Scientist: The target is a type II toxin-antitoxin system VapC family toxin from Acidocella sp.

Target sequence: MVLLDTPSLLWWINRDNKLSPRALGAIEAERPGGEIIVSTLSAYQIARWVHEGRLELSMSPADWFARLQAAPEITLAPIDAPLALQAAPLPLAHAAARLLIAQARRLNCPLITQNPALAGAGLAKIIW

Starting nanobody, numbered sequentially along its chain: QVQLVESGGGLVQAGDSLRLSCAASGRDSNIVADGWFRQALGKEREFVAVILRRSGNTYYTDSVKGRFTISRDNAKNTVYLQMNSLKPEDTAVYYCARTAGHWFADDYSPDQVAYWGQGTQVTVSS

Structure prediction before any mutation:
């Protein structure tokens, strides 16, 4: 299984070439098993970015995420209180980064991210 | 499959106006933004203007703000760039562009573009 950050999810869905060949290969390897993992944090981030005018989608964030959730290759990973408590002390500047790393650790899977702060932190396995 | 065809380029004098048009044919599903880029001789293709389909928001590169206006005619599936007060530094090949799936406000690079037109030359003499 692999866990996607929100930019990687958007790039993957849209076949965007910003997704590195190594990241694309890792994601596509998990398609048959339905183990492309998306955090529910991504729903919050997408909705926030659209609200702020930083992101434009072809449909509402609610409809977009409902279609994503229906895809057989996708598994949603919720954020619960134990995860939030495990994330809080992580030495990263942003809450989203802390939550994603904690989630990758709980799942014992790589995180797909271009974010250099995560790649350099040594806190989880990163694929890019 | 989307085909984009620009028209309206030409040779004009500084201070003149031109209106570029970009007609689209083919399937137009999942398009989120329509835009214009330009490439001057010996330079990289650079962002000029974008109009977002759901929000209707427009964004411009700083050097054209107040002079250029992007608009869209949904019935004709055509996007326009009205270029007023043209300057010699506006000389370039102008490309229409469409972005599919999503658009990020902080990424005006050509990498967001899913479909390009073939380009139309605009030449502004002093």

All structures and binding outcomes here are predicted by computation rather than measured in a laboratory.

How does a variant with p.Arg54His in the binder's CDR2 and p.Ala100Leu in CDR3 fare?

Colleague: It is inferior to the starting design by the score. Binder Arg54 hydrogen-bonds through its backbone to target Glu56 and rests against target Ser58 and Met59, while binder Ala100 only grazes target Asn14. The variant cannot be placed reliably on the target, and neither mutation can be blamed alone.

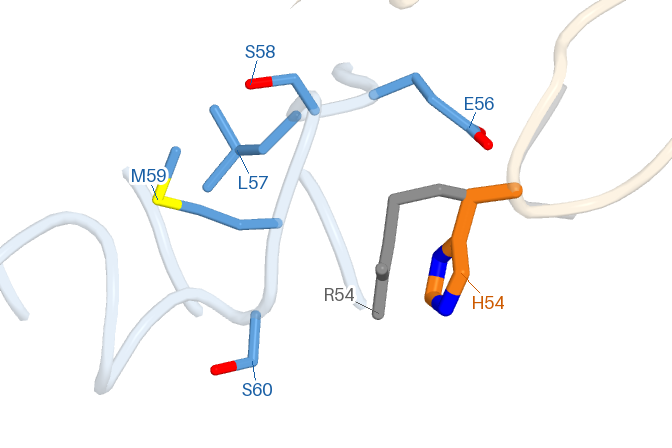
The binder's p.Arg54His is shown with the old side chain in gray, the new one in orange, and target Glu56 through Ser60 in blue. These views use one predicted model apiece and draw its polar contacts as dashes; the text goes by what most predictions agree on, which may be fewer bonds.

Scientist: What about p.Arg53Asp in CDR2?

Colleague: By the score, it is inferior to the start. Binder Arg53 makes only slight contact with target Glu56, and the variant has no dependable binding geometry. Swapping a positive charge for a negative one near that glutamate may introduce repulsion.

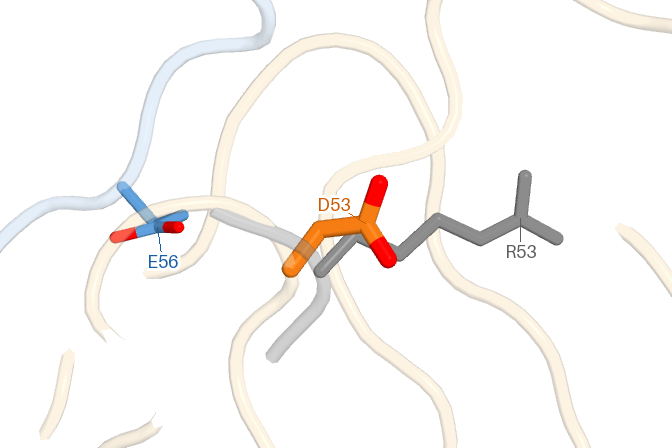
Binder mutation p.Arg53Asp appears with target Glu56.

Scientist: And p.Leu52Phe, in the same loop?

Colleague: That is inferior by the score, so the starting design remains the current lead. Binder Leu52 lies against target Glu56. The phenylalanine variant's placement is uncertain, but a larger, rigid ring may fit poorly in the space leucine fills.

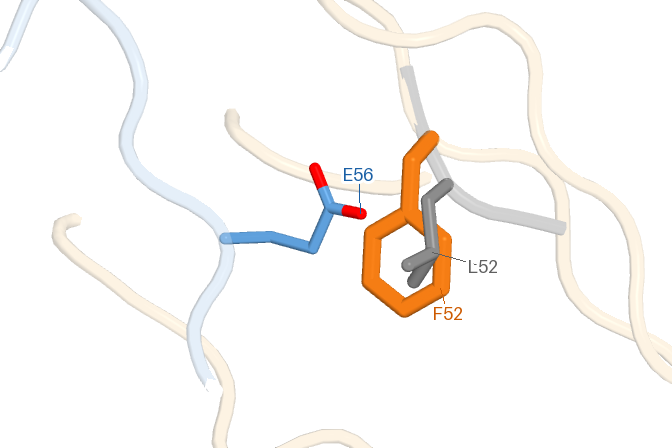
Target Glu56 is drawn beside the binder's p.Leu52Phe.

Scientist: What does p.Phe104Met in CDR3 do?

Colleague: The variant is superior by the score and becomes the current lead. Binder Phe104 sits against a hydrophobic patch of target Leu10, Trp49 and Leu55, and Met104 keeps only the latter two contacts. Losing a contact does not explain the gain, though flexible, nonpolar methionine may settle there more easily than a ring.

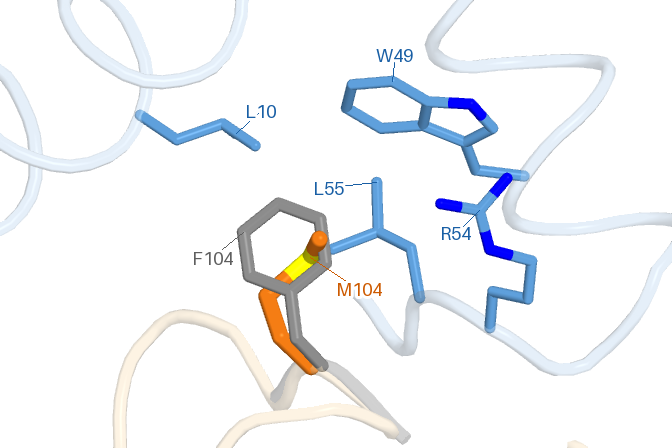
The binder's p.Phe104Met is shown with target Leu10, Trp49, Arg54 and Leu55.

Scientist: With Met104 carried forward, how do p.Arg54Asn and p.Asn57Gln in CDR2 fare together?

Colleague: The pair is inferior to the current lead by the score. In the lead, binder Arg54 contacts target Glu56, Ser58 and Met59, and binder Asn57 just brushes target Gly53. No trustworthy arrangement emerges for the variant. Asparagine may lack arginine's reach, but the two effects cannot be separated.

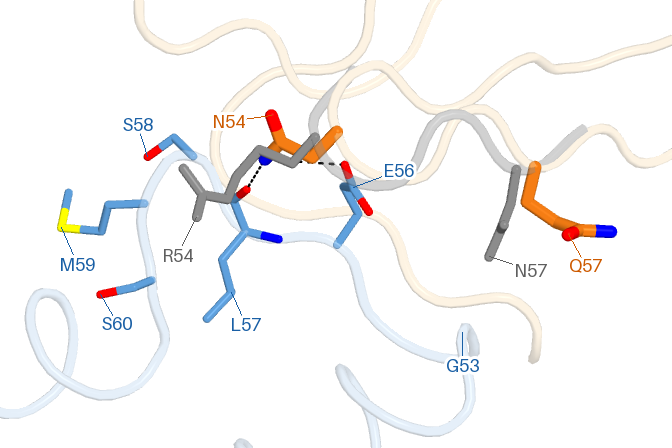
Binder mutations p.Arg54Asn and p.Asn57Gln appear with target Gly53 and Glu56 through Ser60.

Scientist: Suppose p.Arg54Val is paired with p.Gly101Leu in CDR3?

Colleague: That variant is far inferior by the score, and how it would sit is unresolved. Binder Gly101 lightly touches target Asn14, Glu56, Leu57 and Ser58, so leucine could crowd that spot or restrict the loop. Short, branched valine may also miss target Ser58 and Met59, which the arginine reaches. Either mutation could be responsible.

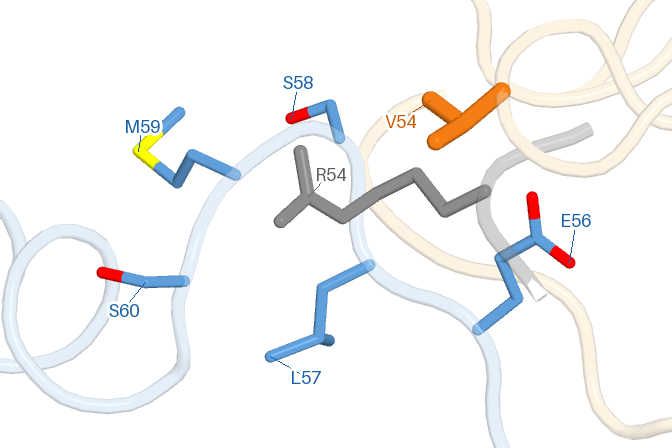
Target Glu56 through Ser60 accompany the binder's p.Arg54Val.

Scientist: How does p.Leu52Phe behave now that Met104 is present?

Colleague: By the score, it is far inferior to the current lead. Binder Leu52 still rests on target Glu56, and phenylalanine again leaves the complex poorly defined. The CDR3 mutation evidently does not make this ring acceptable.

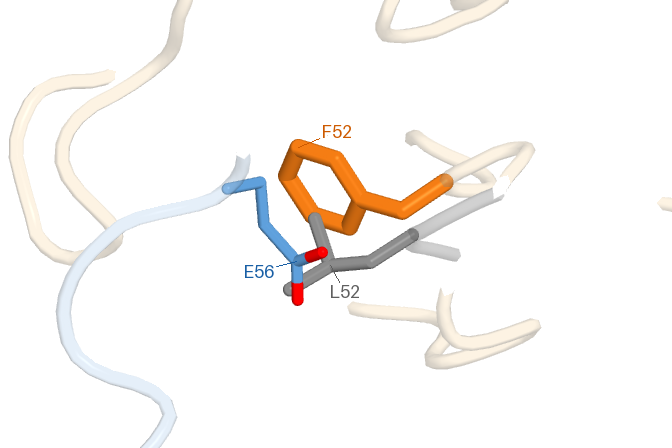
The binder's p.Leu52Phe is drawn with target Glu56.

Scientist: And p.Leu52Tyr?

Colleague: Tyrosine is also far inferior by the score. Its hydroxyl could in principle hydrogen-bond to target Glu56, which leucine only leans on, but no reliable geometry supports that. Both aromatic replacements suggest that a large, flat side chain is the wrong shape here.

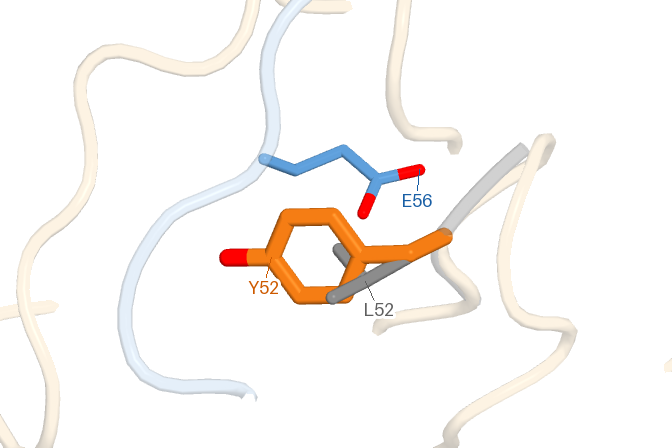
The p.Leu52Tyr variant is laid onto the earlier design's pose, with target Glu56 drawn.

Scientist: What happens with p.Trp103Glu in CDR3?

Colleague: The result is far inferior by the score. Binder Trp103 lies against target Glu56, and their backbones share a hydrogen bond. The new contacts are uncertain, but glutamate removes a broad surface and would put a negative charge near another, which may unsettle that backbone pairing.

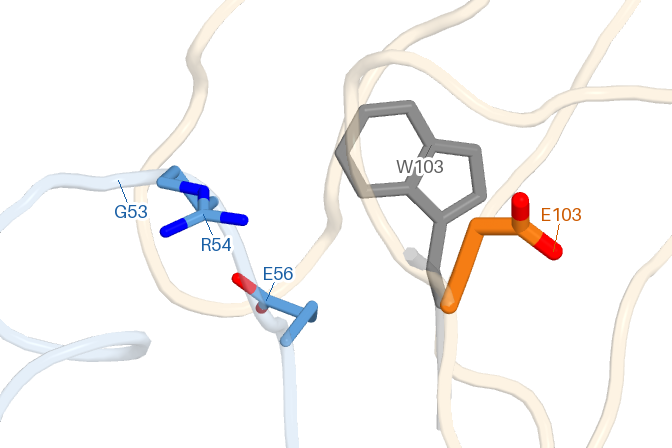
Binder mutation p.Trp103Glu is shown with target Gly53, Arg54 and Glu56.

Scientist: Further along CDR3, what about p.Ala105Arg?

Colleague: It is superior by the score and joins Met104 in the current lead. Like alanine, binder Arg105 touches target Arg54 and pairs with it backbone to backbone. Nearby, binder Asp106 gains a salt bridge to target Arg54, while binder Asp107 loses its bridge to target Lys18. Since the mutation brings two positive side chains together, the benefit may be indirect, arising from the new bridge.

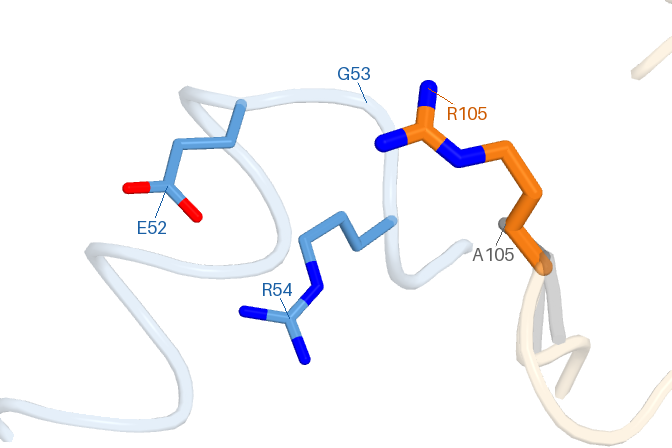
The binder's p.Ala105Arg appears with target Glu52, Gly53 and Arg54.

Scientist: How about p.Arg54Lys in the binder's CDR2 with p.Ser109Ala in CDR3?

Colleague: Together they are far inferior by the score, with no convincing placement on the target. Lysine keeps the charge of binder Arg54 but lacks its flat guanidinium group, which may matter beside target Ser58 and Met59. Binder Ser109 only skims target Lys18, yet losing its hydroxyl could also contribute.

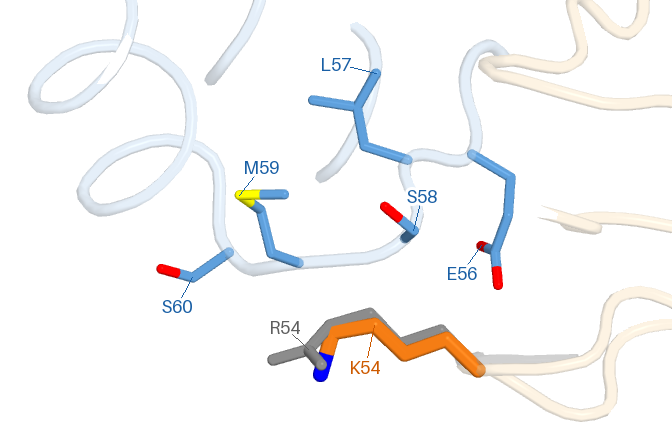
Binder mutation p.Arg54Lys is drawn with target Glu56 through Ser60.

Scientist: What comes of p.Asn57Arg in CDR2 with p.His102Phe in CDR3?

Colleague: This variant is superior by the score, and both mutations enter the current lead. Where binder Asn57 hardly reaches target Gly53, the longer Arg57 lies against it and hydrogen-bonds to the backbone of target His51. Binder Phe102 gives up histidine's hydrogen bond to target Asn14, keeps contact with target Leu10, Asn14 and Leu55, and adds target Trp11, which histidine touches in the starting design but not in the preceding lead. A nonpolar ring plausibly suits this largely hydrophobic patch, though neither mutation can take the credit alone.

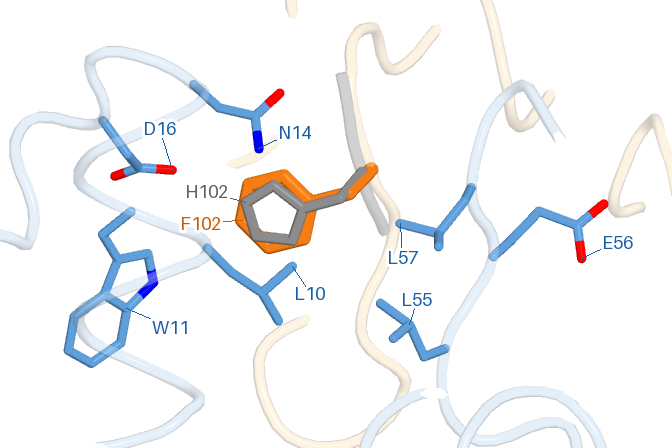
The binder's p.His102Phe is shown among target residues including Leu10, Trp11, Asn14 and Leu55.

Scientist: Back in CDR2, what does p.Leu52Ala do?

Colleague: By the score, it is far inferior to the current lead. Alanine still touches target Glu56, but binder Arg53, Arg54 and Ser55 all lose their backbone hydrogen bonds to that residue. Binder Met104 gains contact with target Arg54 and binder Asp107 regains its bridge to target Lys18, without making up the loss. Leucine seems to have the size and shape to hold this loop around the glutamate, with alanine too small and the rings too bulky.

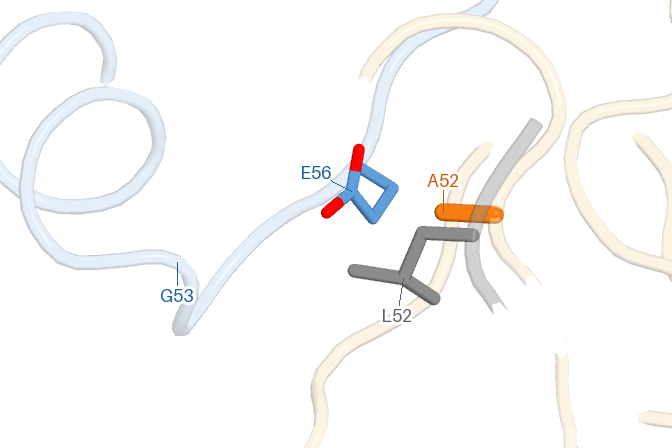
Target Gly53 and Glu56 appear with the binder's p.Leu52Ala.

Scientist: And p.Val32Ala in CDR1?

Colleague: That one is inferior by the score. Binder Val32 rests on target Leu57 and Ser58, whereas alanine meets target Glu56. Binder Arg54 trades target Ser58 for Ser60, and binder Trp103 loses its packing against target Arg54 and Glu56. The backbones of binder Ala100 and Gly101 gain hydrogen bonds to target Asn14 and Ser58, respectively, but these apparently do not replace the packing that valine supports.

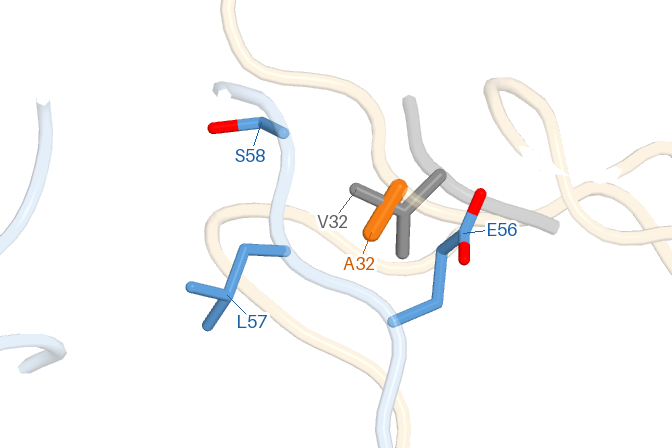
Binder mutation p.Val32Ala is shown with target Glu56, Leu57 and Ser58.

Scientist: How does p.Thr58Leu in CDR2 compare?

Colleague: It is about level with the current lead by the score and is not kept. Neither side chain makes a lasting target contact, which may explain the tolerance. Binder Arg53 loses its backbone hydrogen bond to target Glu56, and binder Arg54 exchanges target Ser58 for Ser60, with little net effect.

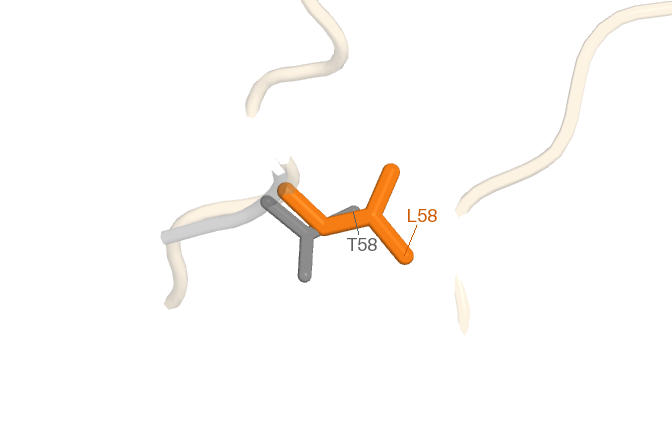
The binder's p.Thr58Leu is shown, with no target residue close enough to draw.

Scientist: What about p.Ser29Pro in CDR1?

Colleague: The score is essentially unchanged, and the current lead stays. Neither residue steadily touches the target, and the loop appears to accept proline's backbone constraint without benefiting from it.

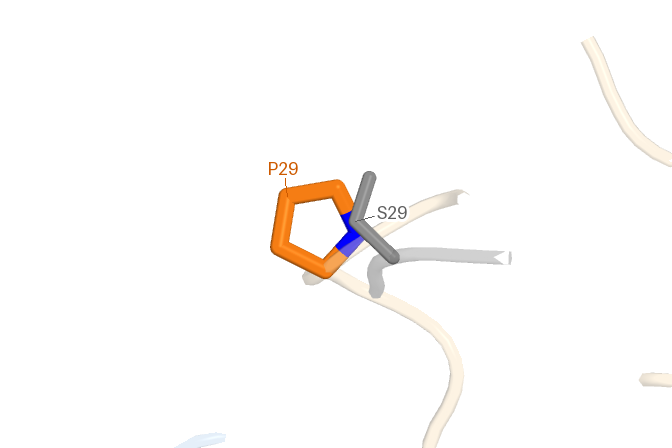
Binder mutation p.Ser29Pro appears without target residues, as none is near enough.

Scientist: What is the effect of p.Tyr59His in CDR2?

Colleague: The variant is inferior by the score. Binder Tyr59 hydrogen-bonds to the backbone of target Gly53, while histidine holds no consistent contact, probably because it is too short. The backbone bond from binder Arg53 to target Glu56 also disappears.

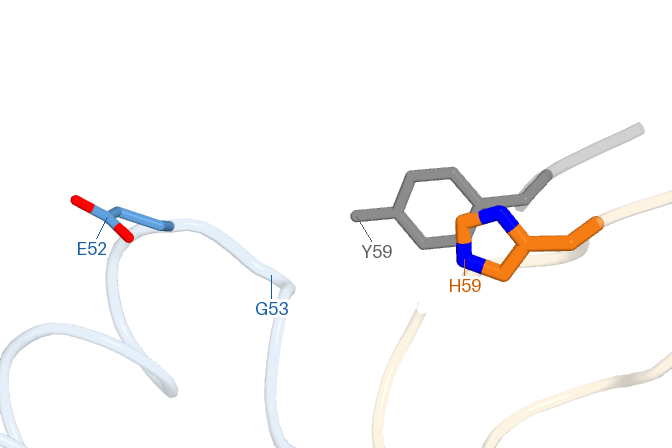
The binder's p.Tyr59His is drawn with target Glu52 and Gly53.

Scientist: And the binder's p.Arg54Glu on its own?

Colleague: It is inferior to the current lead by the score. Binder Glu54 keeps the backbone hydrogen bond to target Glu56 but loses arginine's contacts with target Ser58 and Met59, and binder Arg53 loses its bond to target Glu56. The lost packing and an added negative charge near the target's glutamate are both plausible causes.

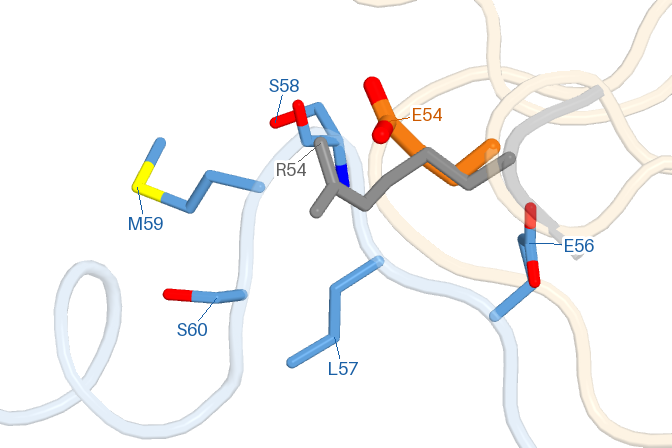
Binder mutation p.Arg54Glu is shown with target Glu56 through Ser60.

Scientist: Which design comes out best overall?

Colleague: The one carrying p.Asn57Arg, p.His102Phe, p.Phe104Met and p.Ala105Arg. It is far superior to the start by the score, and its interface is predicted with moderate confidence.

Its sequence: QVQLVESGGGLVQAGDSLRLSCAASGRDSNIVADGWFRQALGKEREFVAVILRRSGRTYYTDSVKGRFTISRDNAKNTVYLQMNSLKPEDTAVYYCARTAGFWMRDDYSPDQVAYWGQGTQVTVSS

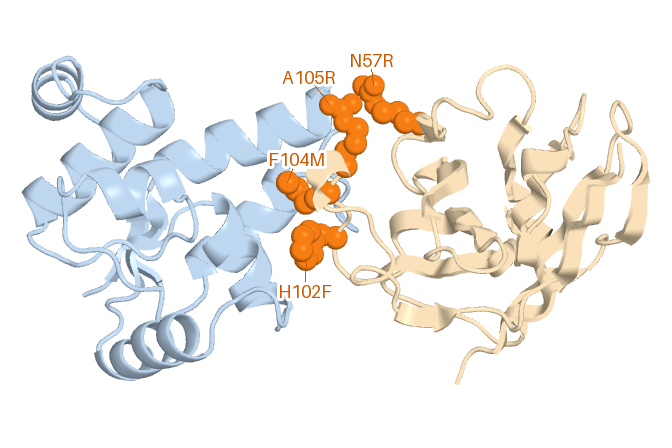
The whole final complex is shown with the target in pale blue, the binder in pale orange, and side chains that differ from the start as orange spheres.

Scientist: So what does this target want from a binder?

Colleague: The predictions favor a binder that grips the target loop from Gly53 to Met59, especially Glu56. That glutamate takes hydrogen bonds from the backbone of binder Arg53, Arg54 and Ser55 and from the Ser55 side chain, apparently supported by a medium-sized leucine at binder position 52. Binder Trp103 and Arg105 pair with the target's backbone, and acidic Asp106 bridges to target Arg54. Binder Val32 and the long Arg54 cover target Leu57 through Met59, while binder Arg57 and Tyr59 have the reach to hydrogen-bond to the backbone at target His51 and Gly53.

For the hydrophobic patch of target Leu10, Trp11, Trp49 and Leu55, the predictions favor flexible methionine at binder position 104 and phenylalanine at 102, although Phe102 is assessed only together with Arg57.

They disfavor aromatic rings or alanine at binder position 52, shorter side chains at 32 and 59, and acidic residues at 53, 54 and 103, all three near target Glu56. Every variant replacing binder Arg54 is inferior, though most carry a second mutation. The mutations at binder positions 29 and 58, which lack steady target contacts, make little difference to predicted binding.